Researcher: A surface that mixes charged side chains with aromatic rings is awkward to bind, because each polar group stripped of water needs a new partner. Our target, a zinc-binding protein, presents such a site to a helical minibinder of 86 residues.

Target sequence: MPRKKVGLISCSGEELPEGTVTRRAVRKVLETLRPDDTVTLCLPLFLAGGEGERAFARYYPTIAVDGCDKRCAALATEKYSAKPAASIVVTEIAKESGCGTIGTARRLDESGMRLADAVAEKIVEETDRLLKKKPKGMIGGPGQEKC

Starting binder: SERELDKAFEKILDLIEEAGKKGDLKAALKYIERYANRMIRRFRSFRRRLEEILEKLAIKMYNYFDDEEEDEAEKVFSKLFKKIKQ

A model of the two together, with the target as the first chain:
Amino acid sequence: MPRKKVGLISCSGEELPEGTVTRRAVRKVLETLRPDDTVTLCLPLFLAGGEGERAFARYYPTIAVDGCDKRCAALATEKYSAKPAASIVVTEIAKESGCGTIGTARRLDESGMRLADAVAEKIVEETDRLLKKKPKGMIGGPGQEKC
Amino acid sequence: SERELDKAFEKILDLIEEAGKKGDLKAALKYIERYANRMIRRFRSFRRRLEEILEKLAIKMYNYFDDEEEDEAEKVFSKLFKKIKQ
């Protein structure tokens, strides 16, 4: 049987460092954290309108990873393919983790690199949920787990 | 043509999605079996593309099943993959 996979689509923005955070986080998940469980697409081919490529989110449950609250990756995925199974917004995670600075769109600082790691862990959490896997180290019912 | 094959793939996806919204997973498997068999017969010369499409259909169906129902889907897709090899 084919292996289940989760699709990852990141922000392509180069004006905000949060966009760079999405791409670094998604790259880490694809290469290191869940290489057998995740897949991404060729965005230029998707935009060029290939019917098979535009069906991406119809057959892969897809996480849209956006840098800011405009959520362009989520909206574009829904408009041209299918509603994402999950939507992650870096600015929301940055607020939750108390991240102070990020750096620039072209070069993240140390705090921005840690934010990218936190975003990658959130992607892994959503990936495991969508594949119906038990998270590592999570045992028991509600209220036993903390962040 | 591959274009016609891709359109057949989209039609099957439409049927699966409609059945899945209603929670009628047996209907979704019936649609897959019926229409995927037609697709295999009509487009036999595109064997590699047919295998890719069946993999994507299987992944799509896993989105709708819990662990208990995955065995039924496995039986259907095993038959279809075997038919491509014929």

Modeller: All structures and binding effects here are model predictions, and experiments might show something different. Each trial is compared with the reference, meaning the best design so far, and every mutation is in the binder.

Researcher: What does E55D+K60E do to binding?

Modeller: It weakens predicted binding. Both mutations lie in helix 3, where one shortens an acidic side chain and the other turns a positive charge negative. Neither the starting binder nor this variant is placed reliably on the target, so no particular contact can be blamed.

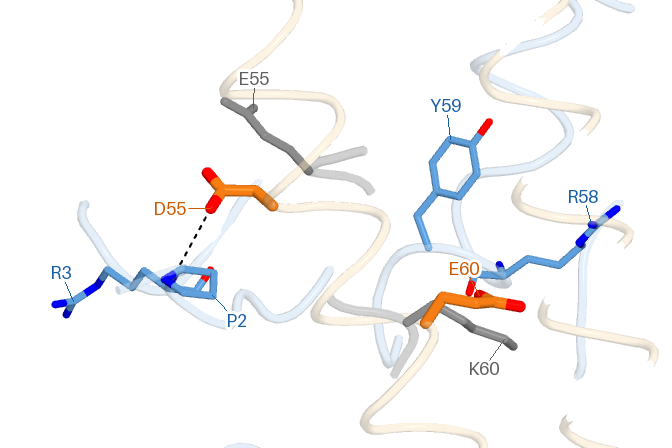
E55D+K60E near target P2, R3, R58 and Y59, with old side chains in gray, new ones in orange and target residues in blue. Here and below, any dashes link polar atoms that lie close in one sampled model; the description keeps to bonds found in a majority of the models.

Researcher: If K60L were the only difference from the reference, would binding remain the same?

Modeller: No, it is predicted to decrease. Leucine keeps hydrocarbon bulk but gives up lysine's reach and charged amino group. The binder's placement is still uncertain, though the result suggests that one of those features is useful.

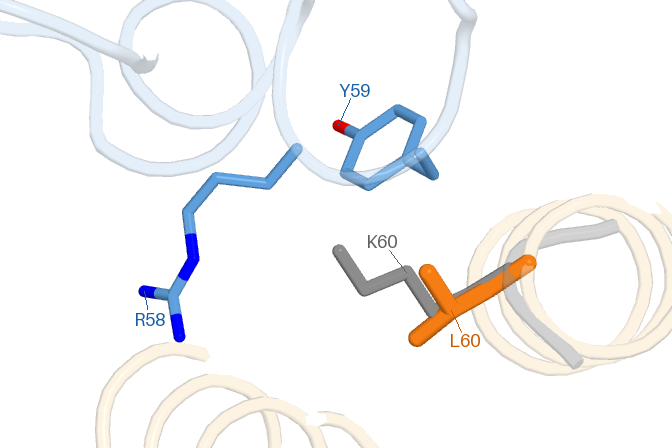
K60L beside target R58 and Y59.

Researcher: How would you describe the impact of E55D alone?

Modeller: Negligible, by the prediction. Aspartate keeps the negative charge on a chain one carbon shorter. That this is tolerated points to K60E as the likely source of the loss when the two come together.

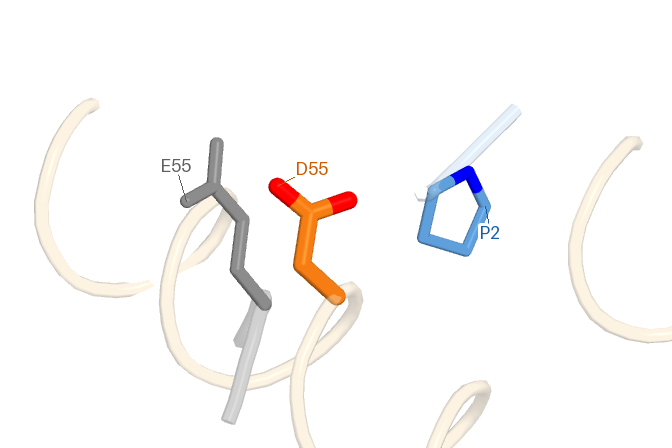
E55D with the target's P2.

Researcher: What does E55L+K60I do?

Modeller: It lowers computed binding. Two charged residues in helix 3 become hydrophobic, and no dependable binding mode emerges. The loss agrees with K60L, although the share due to E55L cannot be separated out.

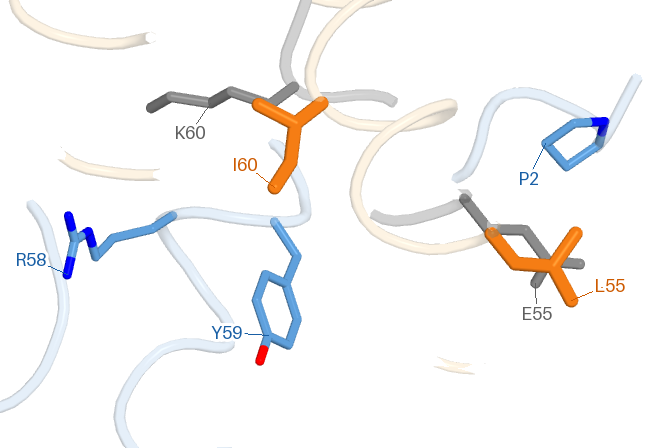
E55L+K60I with target P2, R58 and Y59.

Researcher: Would binding stay the same with K7R+I59F?

Modeller: No, it is expected to fall. K7R preserves a positive charge in helix 1, while I59F replaces a branched side chain in helix 3 with a larger aromatic ring. There are no trustworthy contacts to consult, and either mutation could be responsible.

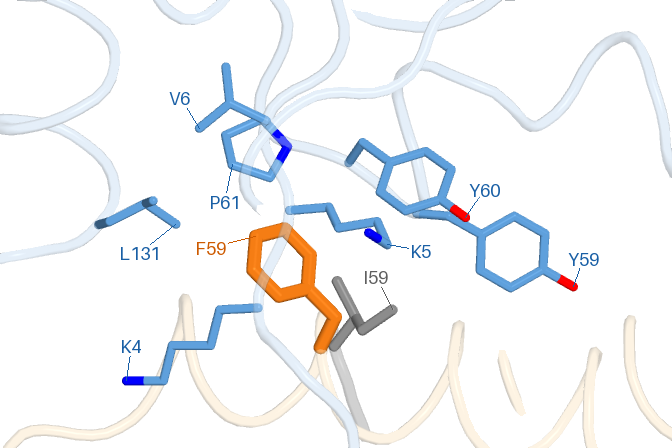
I59F among target K4, K5, V6, Y59, Y60, P61 and L131.

Researcher: How would you describe the impact of D14G?

Modeller: Most likely negligible, as modelled. Glycine removes an acidic side chain from helix 1 and generally makes a helix less stable. Neither change registers here, in a binder whose position on the target is unresolved.

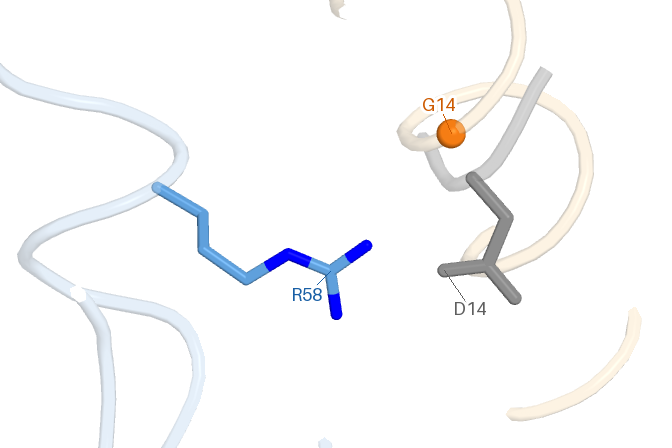
D14G alongside the target's R58.

Researcher: What does E10Y+L13Y do to binding?

Modeller: It weakens it in the prediction. Two bulky rings replace an acid and a leucine about one turn apart on helix 1. They might crowd that face of the helix, but the geometry is too uncertain to tell.

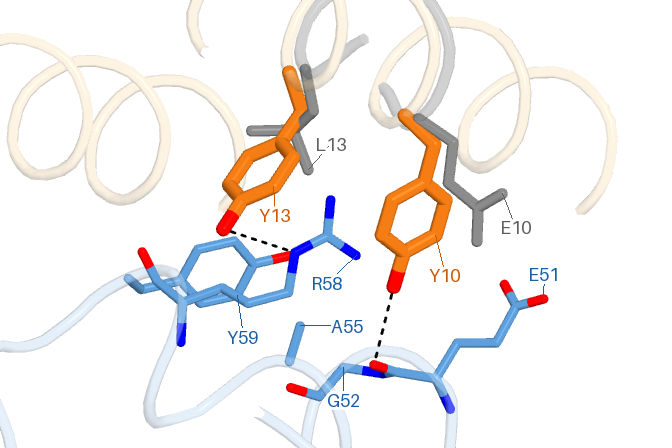
E10Y+L13Y with target E51, G52, A55, R58 and Y59, the old binder superimposed on the new pose.

Researcher: If R49Y+K56Y were the only change, would binding hold?

Modeller: No, modelled binding drops. Helix 3 trades two flexible, positive side chains for tyrosines and still finds no definite seat on the target. Lost charge or added ring bulk, at either position, could account for it.

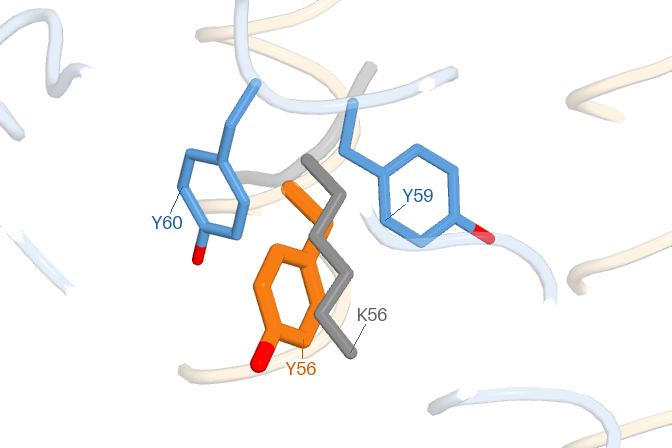
K56Y next to target Y59 and Y60.

Researcher: How would you rate the impact of K60E by itself?

Modeller: Negative, according to the prediction. This isolates the charge reversal that earlier accompanied E55D. Since both glutamate and leucine do worse than K60, I infer that lysine itself contributes something, and that repulsion of an acid cannot be the whole explanation.

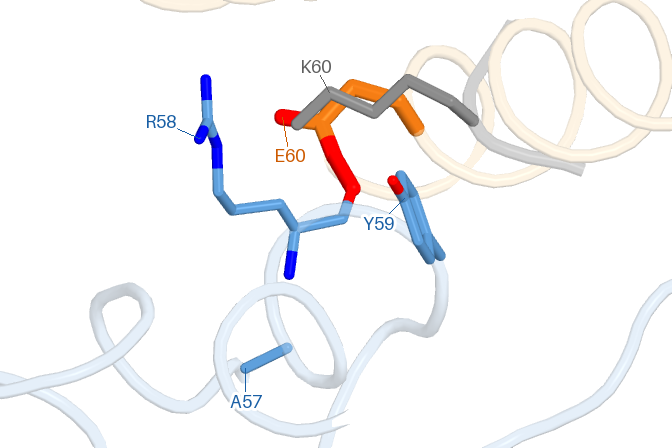
K60E with target A57, R58 and Y59.

Researcher: What does F77R do?

Modeller: It reduces predicted binding. A hydrophobic ring in helix 4 gives way to a charged group that is costly to bury. That could disturb packing within the binder or against the target, but no reliable contacts distinguish the two.

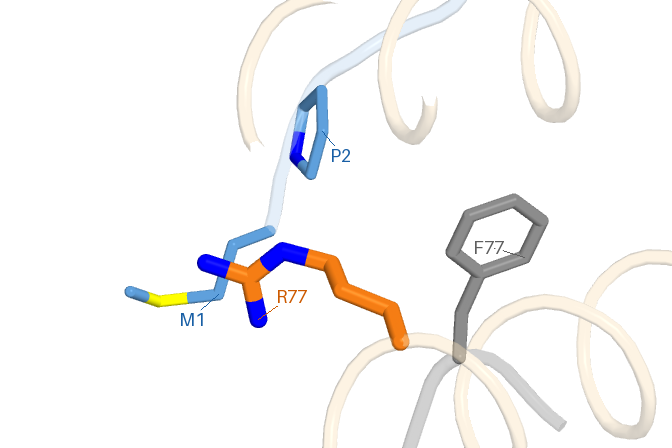
F77R near the target's M1 and P2.

Researcher: With only E74N changed, would binding remain the same?

Modeller: Yes, it is computed to stay about level. This helix 4 position becomes shorter and neutral while remaining polar. Its charge seems dispensable in the starting binder, and the placement remains undefined.

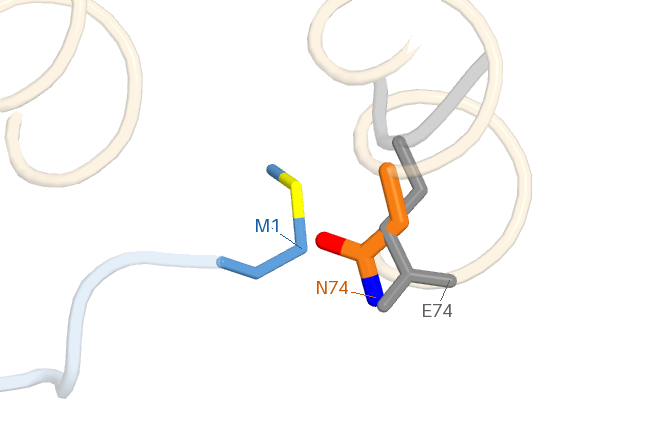
E74N beside the target's M1.

Researcher: How would you describe the impact of A58V+K60D?

Modeller: Negative, the prediction says, so the starting binder remains the reference. Valine and aspartate both suit a helix less well than the residues they replace in helix 3. Contacts offer no explanation, but the result fits the other losses that involve removing K60.

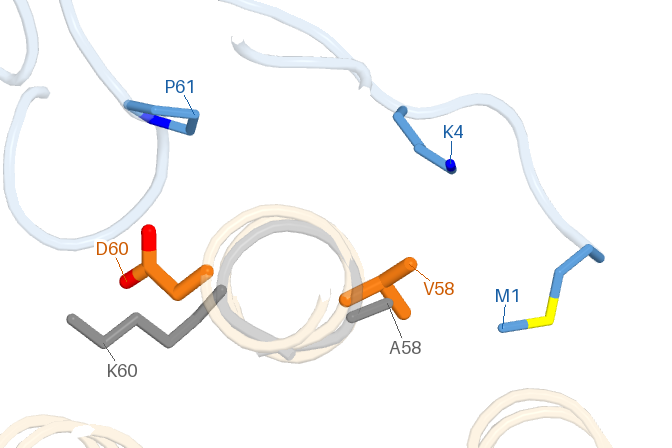
A58V+K60D with target M1, K4 and P61, the old binder overlaid on the new pose.

Researcher: What does E10L do to binding?

Modeller: It greatly strengthens predicted binding, and this design becomes the reference. With E10 the binder has no well-defined position, whereas now it settles with L10 of helix 1 against the target's E51. A glutamate there would put two negative charges together. Leucine plausibly removes that repulsion and also lies comfortably along the hydrocarbon part of the target's side chain. Tyrosine removes the charge too, yet E10Y+L13Y does worse, so either shape matters or L13Y masks a benefit.

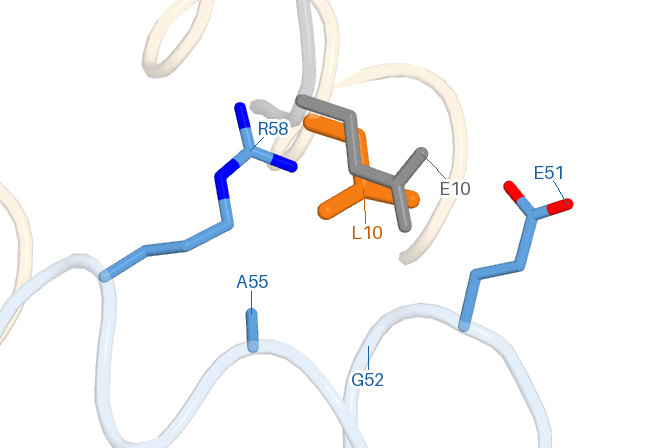
E10L with target E51, G52, A55 and R58.

Researcher: If E17V+K60Q were the only difference from this reference, would binding remain the same?

Modeller: No, it is predicted to fall sharply. In the reference, E17 in helix 1 forms a salt bridge with the target's R58. The binder's K60 hydrogen-bonds to the backbone of that same arginine and rests against both it and the target's Y59. After the mutations, the binder loses its defined placement.

Valine cannot form a salt bridge, and glutamine is shorter than lysine and uncharged. The pair probably loosens a grip that two helices share on one target residue, though their separate costs are unknown. E17 and K60 stay.

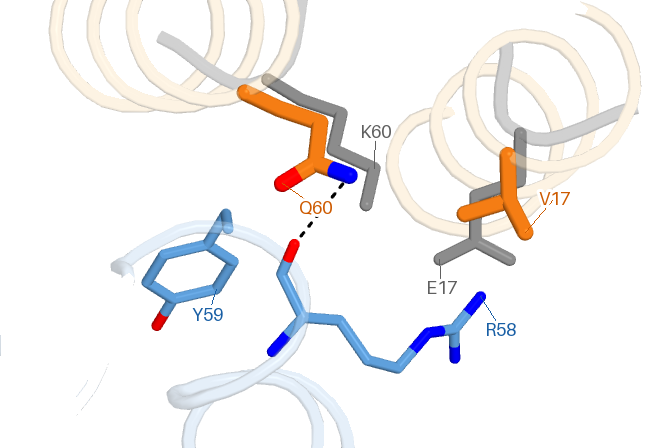
E17V+K60Q around target R58 and Y59.

Researcher: How would you describe the impact of R49K+K56H?

Modeller: Positive, as modelled, and both mutations join E10L in the reference. In helix 3, R49 has no consistent partner on the target, while K49 just grazes the target's E53. K56 hydrogen-bonds to the target's Y59 and lies against it. H56 keeps both interactions and also reaches the target's Y60.

Elsewhere, the binder's I59 and F81 gain contact with target P2, and its N63 with target P61. Histidine's compact polar ring may suit the pair of tyrosines, but neither mutation is tested alone. Rings as such are no guarantee, given the loss with R49Y+K56Y in the starting binder.

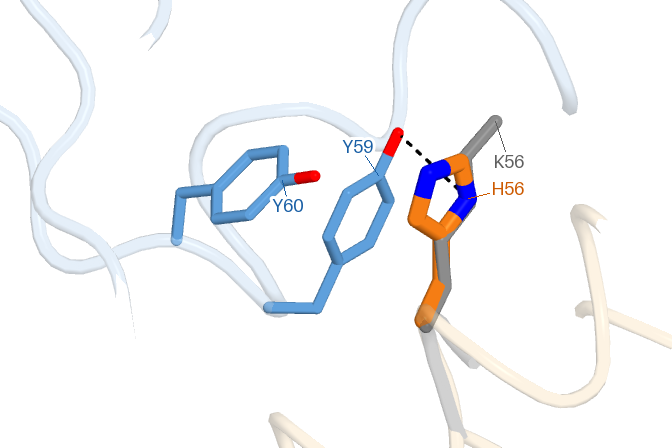
K56H with the target's Y59 and Y60.

Researcher: What does I59Y do to binding?

Modeller: It weakens computed binding, so it is not kept. The binder's I59 sits against target P2 and Y60. Tyrosine in its place touches target K4, Y59, Y60 and P61 and hydrogen-bonds to the backbone of target K5. However, it gives up target P2, as does the binder's F81, and the binder's N63 leaves target P61. The large ring seems to win its own contacts at the expense of the surrounding fit.

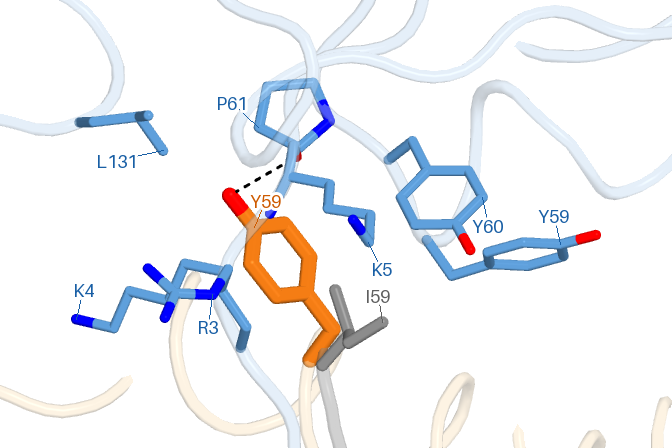
I59Y among target R3, K4, K5, Y59, Y60, P61 and L131.

Researcher: Would binding be unchanged with E74M alone?

Modeller: Yes, it is expected to stay about the same, and the reference keeps E74. That glutamate in helix 4 leans on the target's M1, whereas methionine only brushes it. Together with E74N, this suggests that neither charge nor extra hydrophobicity matters much here.

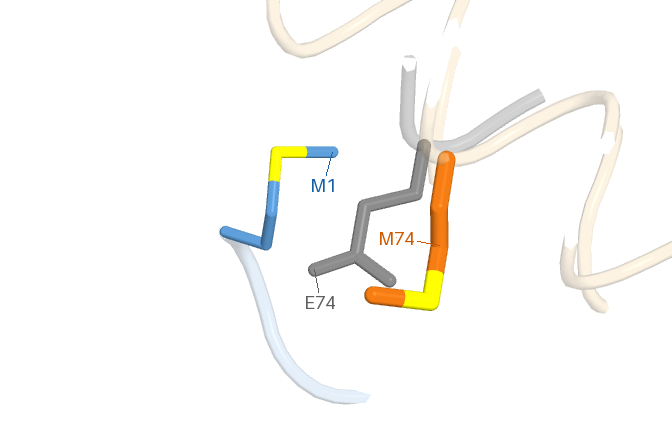
E74M near the target's M1.

Researcher: How would you describe the impact of I59Q?

Modeller: Strongly positive in the prediction, making this the new reference. Where isoleucine offers only nonpolar contact with target P2 and Y60, glutamine hydrogen-bonds to the backbone of target R3 and K5 while lying against target Y59 and Y60.

The binder also shifts. Its A58 meets target M1, its Y62 hydrogen-bonds to the backbone of target P2, and its N63 exchanges contact with target P61 for a hydrogen bond to the backbone of target R58. A salt bridge between binder E70 and target K4 is lost.

Glutamine's amide can both donate and accept hydrogen bonds, which suits exposed loop backbone. Tyrosine also reaches that backbone, so the advantage probably comes from doing so with a slim, flexible chain that lets neighbouring residues settle.

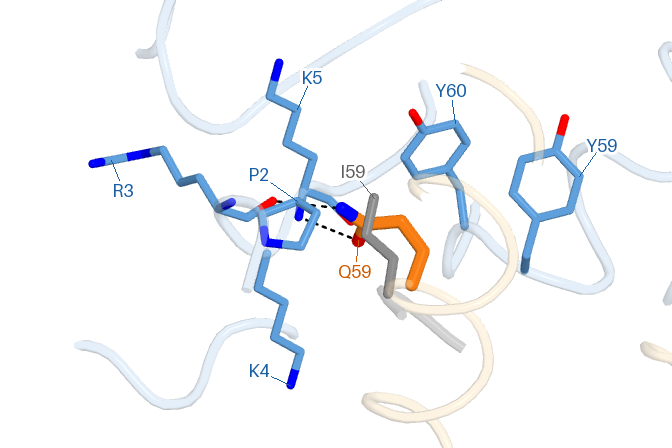
I59Q with target P2, R3, K4, K5, Y59 and Y60.

Researcher: Which design is best overall?

Modeller: The one carrying E10L+R49K+K56H+I59Q. It is predicted to bind far better than the start, with a confidently modelled interface.

Final binder: SERELDKAFLKILDLIEEAGKKGDLKAALKYIERYANRMIRRFRSFRRKLEEILEHLAQKMYNYFDDEEEDEAEKVFSKLFKKIKQ

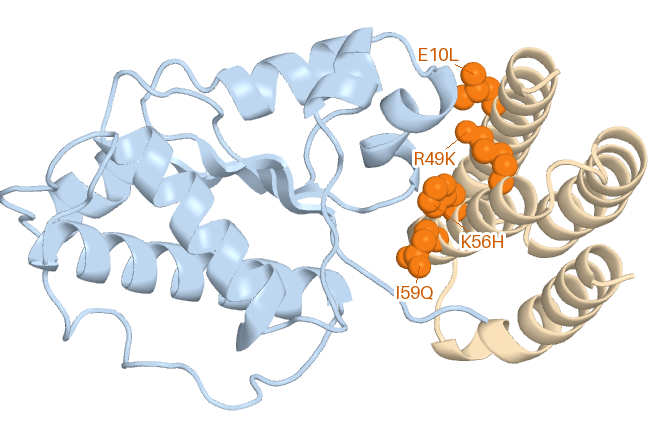
The whole final complex, with the target in pale blue, the binder in pale orange and side chains that differ from the start as orange spheres.

Researcher: What does this target want from a binder?

Modeller: On helix 1, the predictions favor an uncharged, aliphatic side chain such as leucine at position 10, facing target E51. Nearby, binder F9 covers target G52 and Y59, and binder L13 rests on target R58, which forms salt bridges with binder D14 and E17. The individual worth of those acids is unsettled, since D14G is neutral in the starting binder and E17 changes only alongside K60.

On helix 3, they favor glutamine at 59 to bond with the target's N-terminal loop backbone, and lysine at 60 to reach the backbone of target R58. H56 against the target's tyrosines and K49, which forms a salt bridge with target E53 in the final design, are supported as a pair. Binder A58, Y62, F77 and F81 supply nonpolar surface around target M1 and P2, while positions 55 and 74 tolerate the single mutations tried.

The predictions argue against an acid at 10, replacing the lysine at 60, arginine at 77 and a bulky ring at 59, where the evidence is clearer for tyrosine than for phenylalanine. Overall, they favor nonpolar contact combined with slender polar side chains that reach the target's backbone without displacing their neighbours.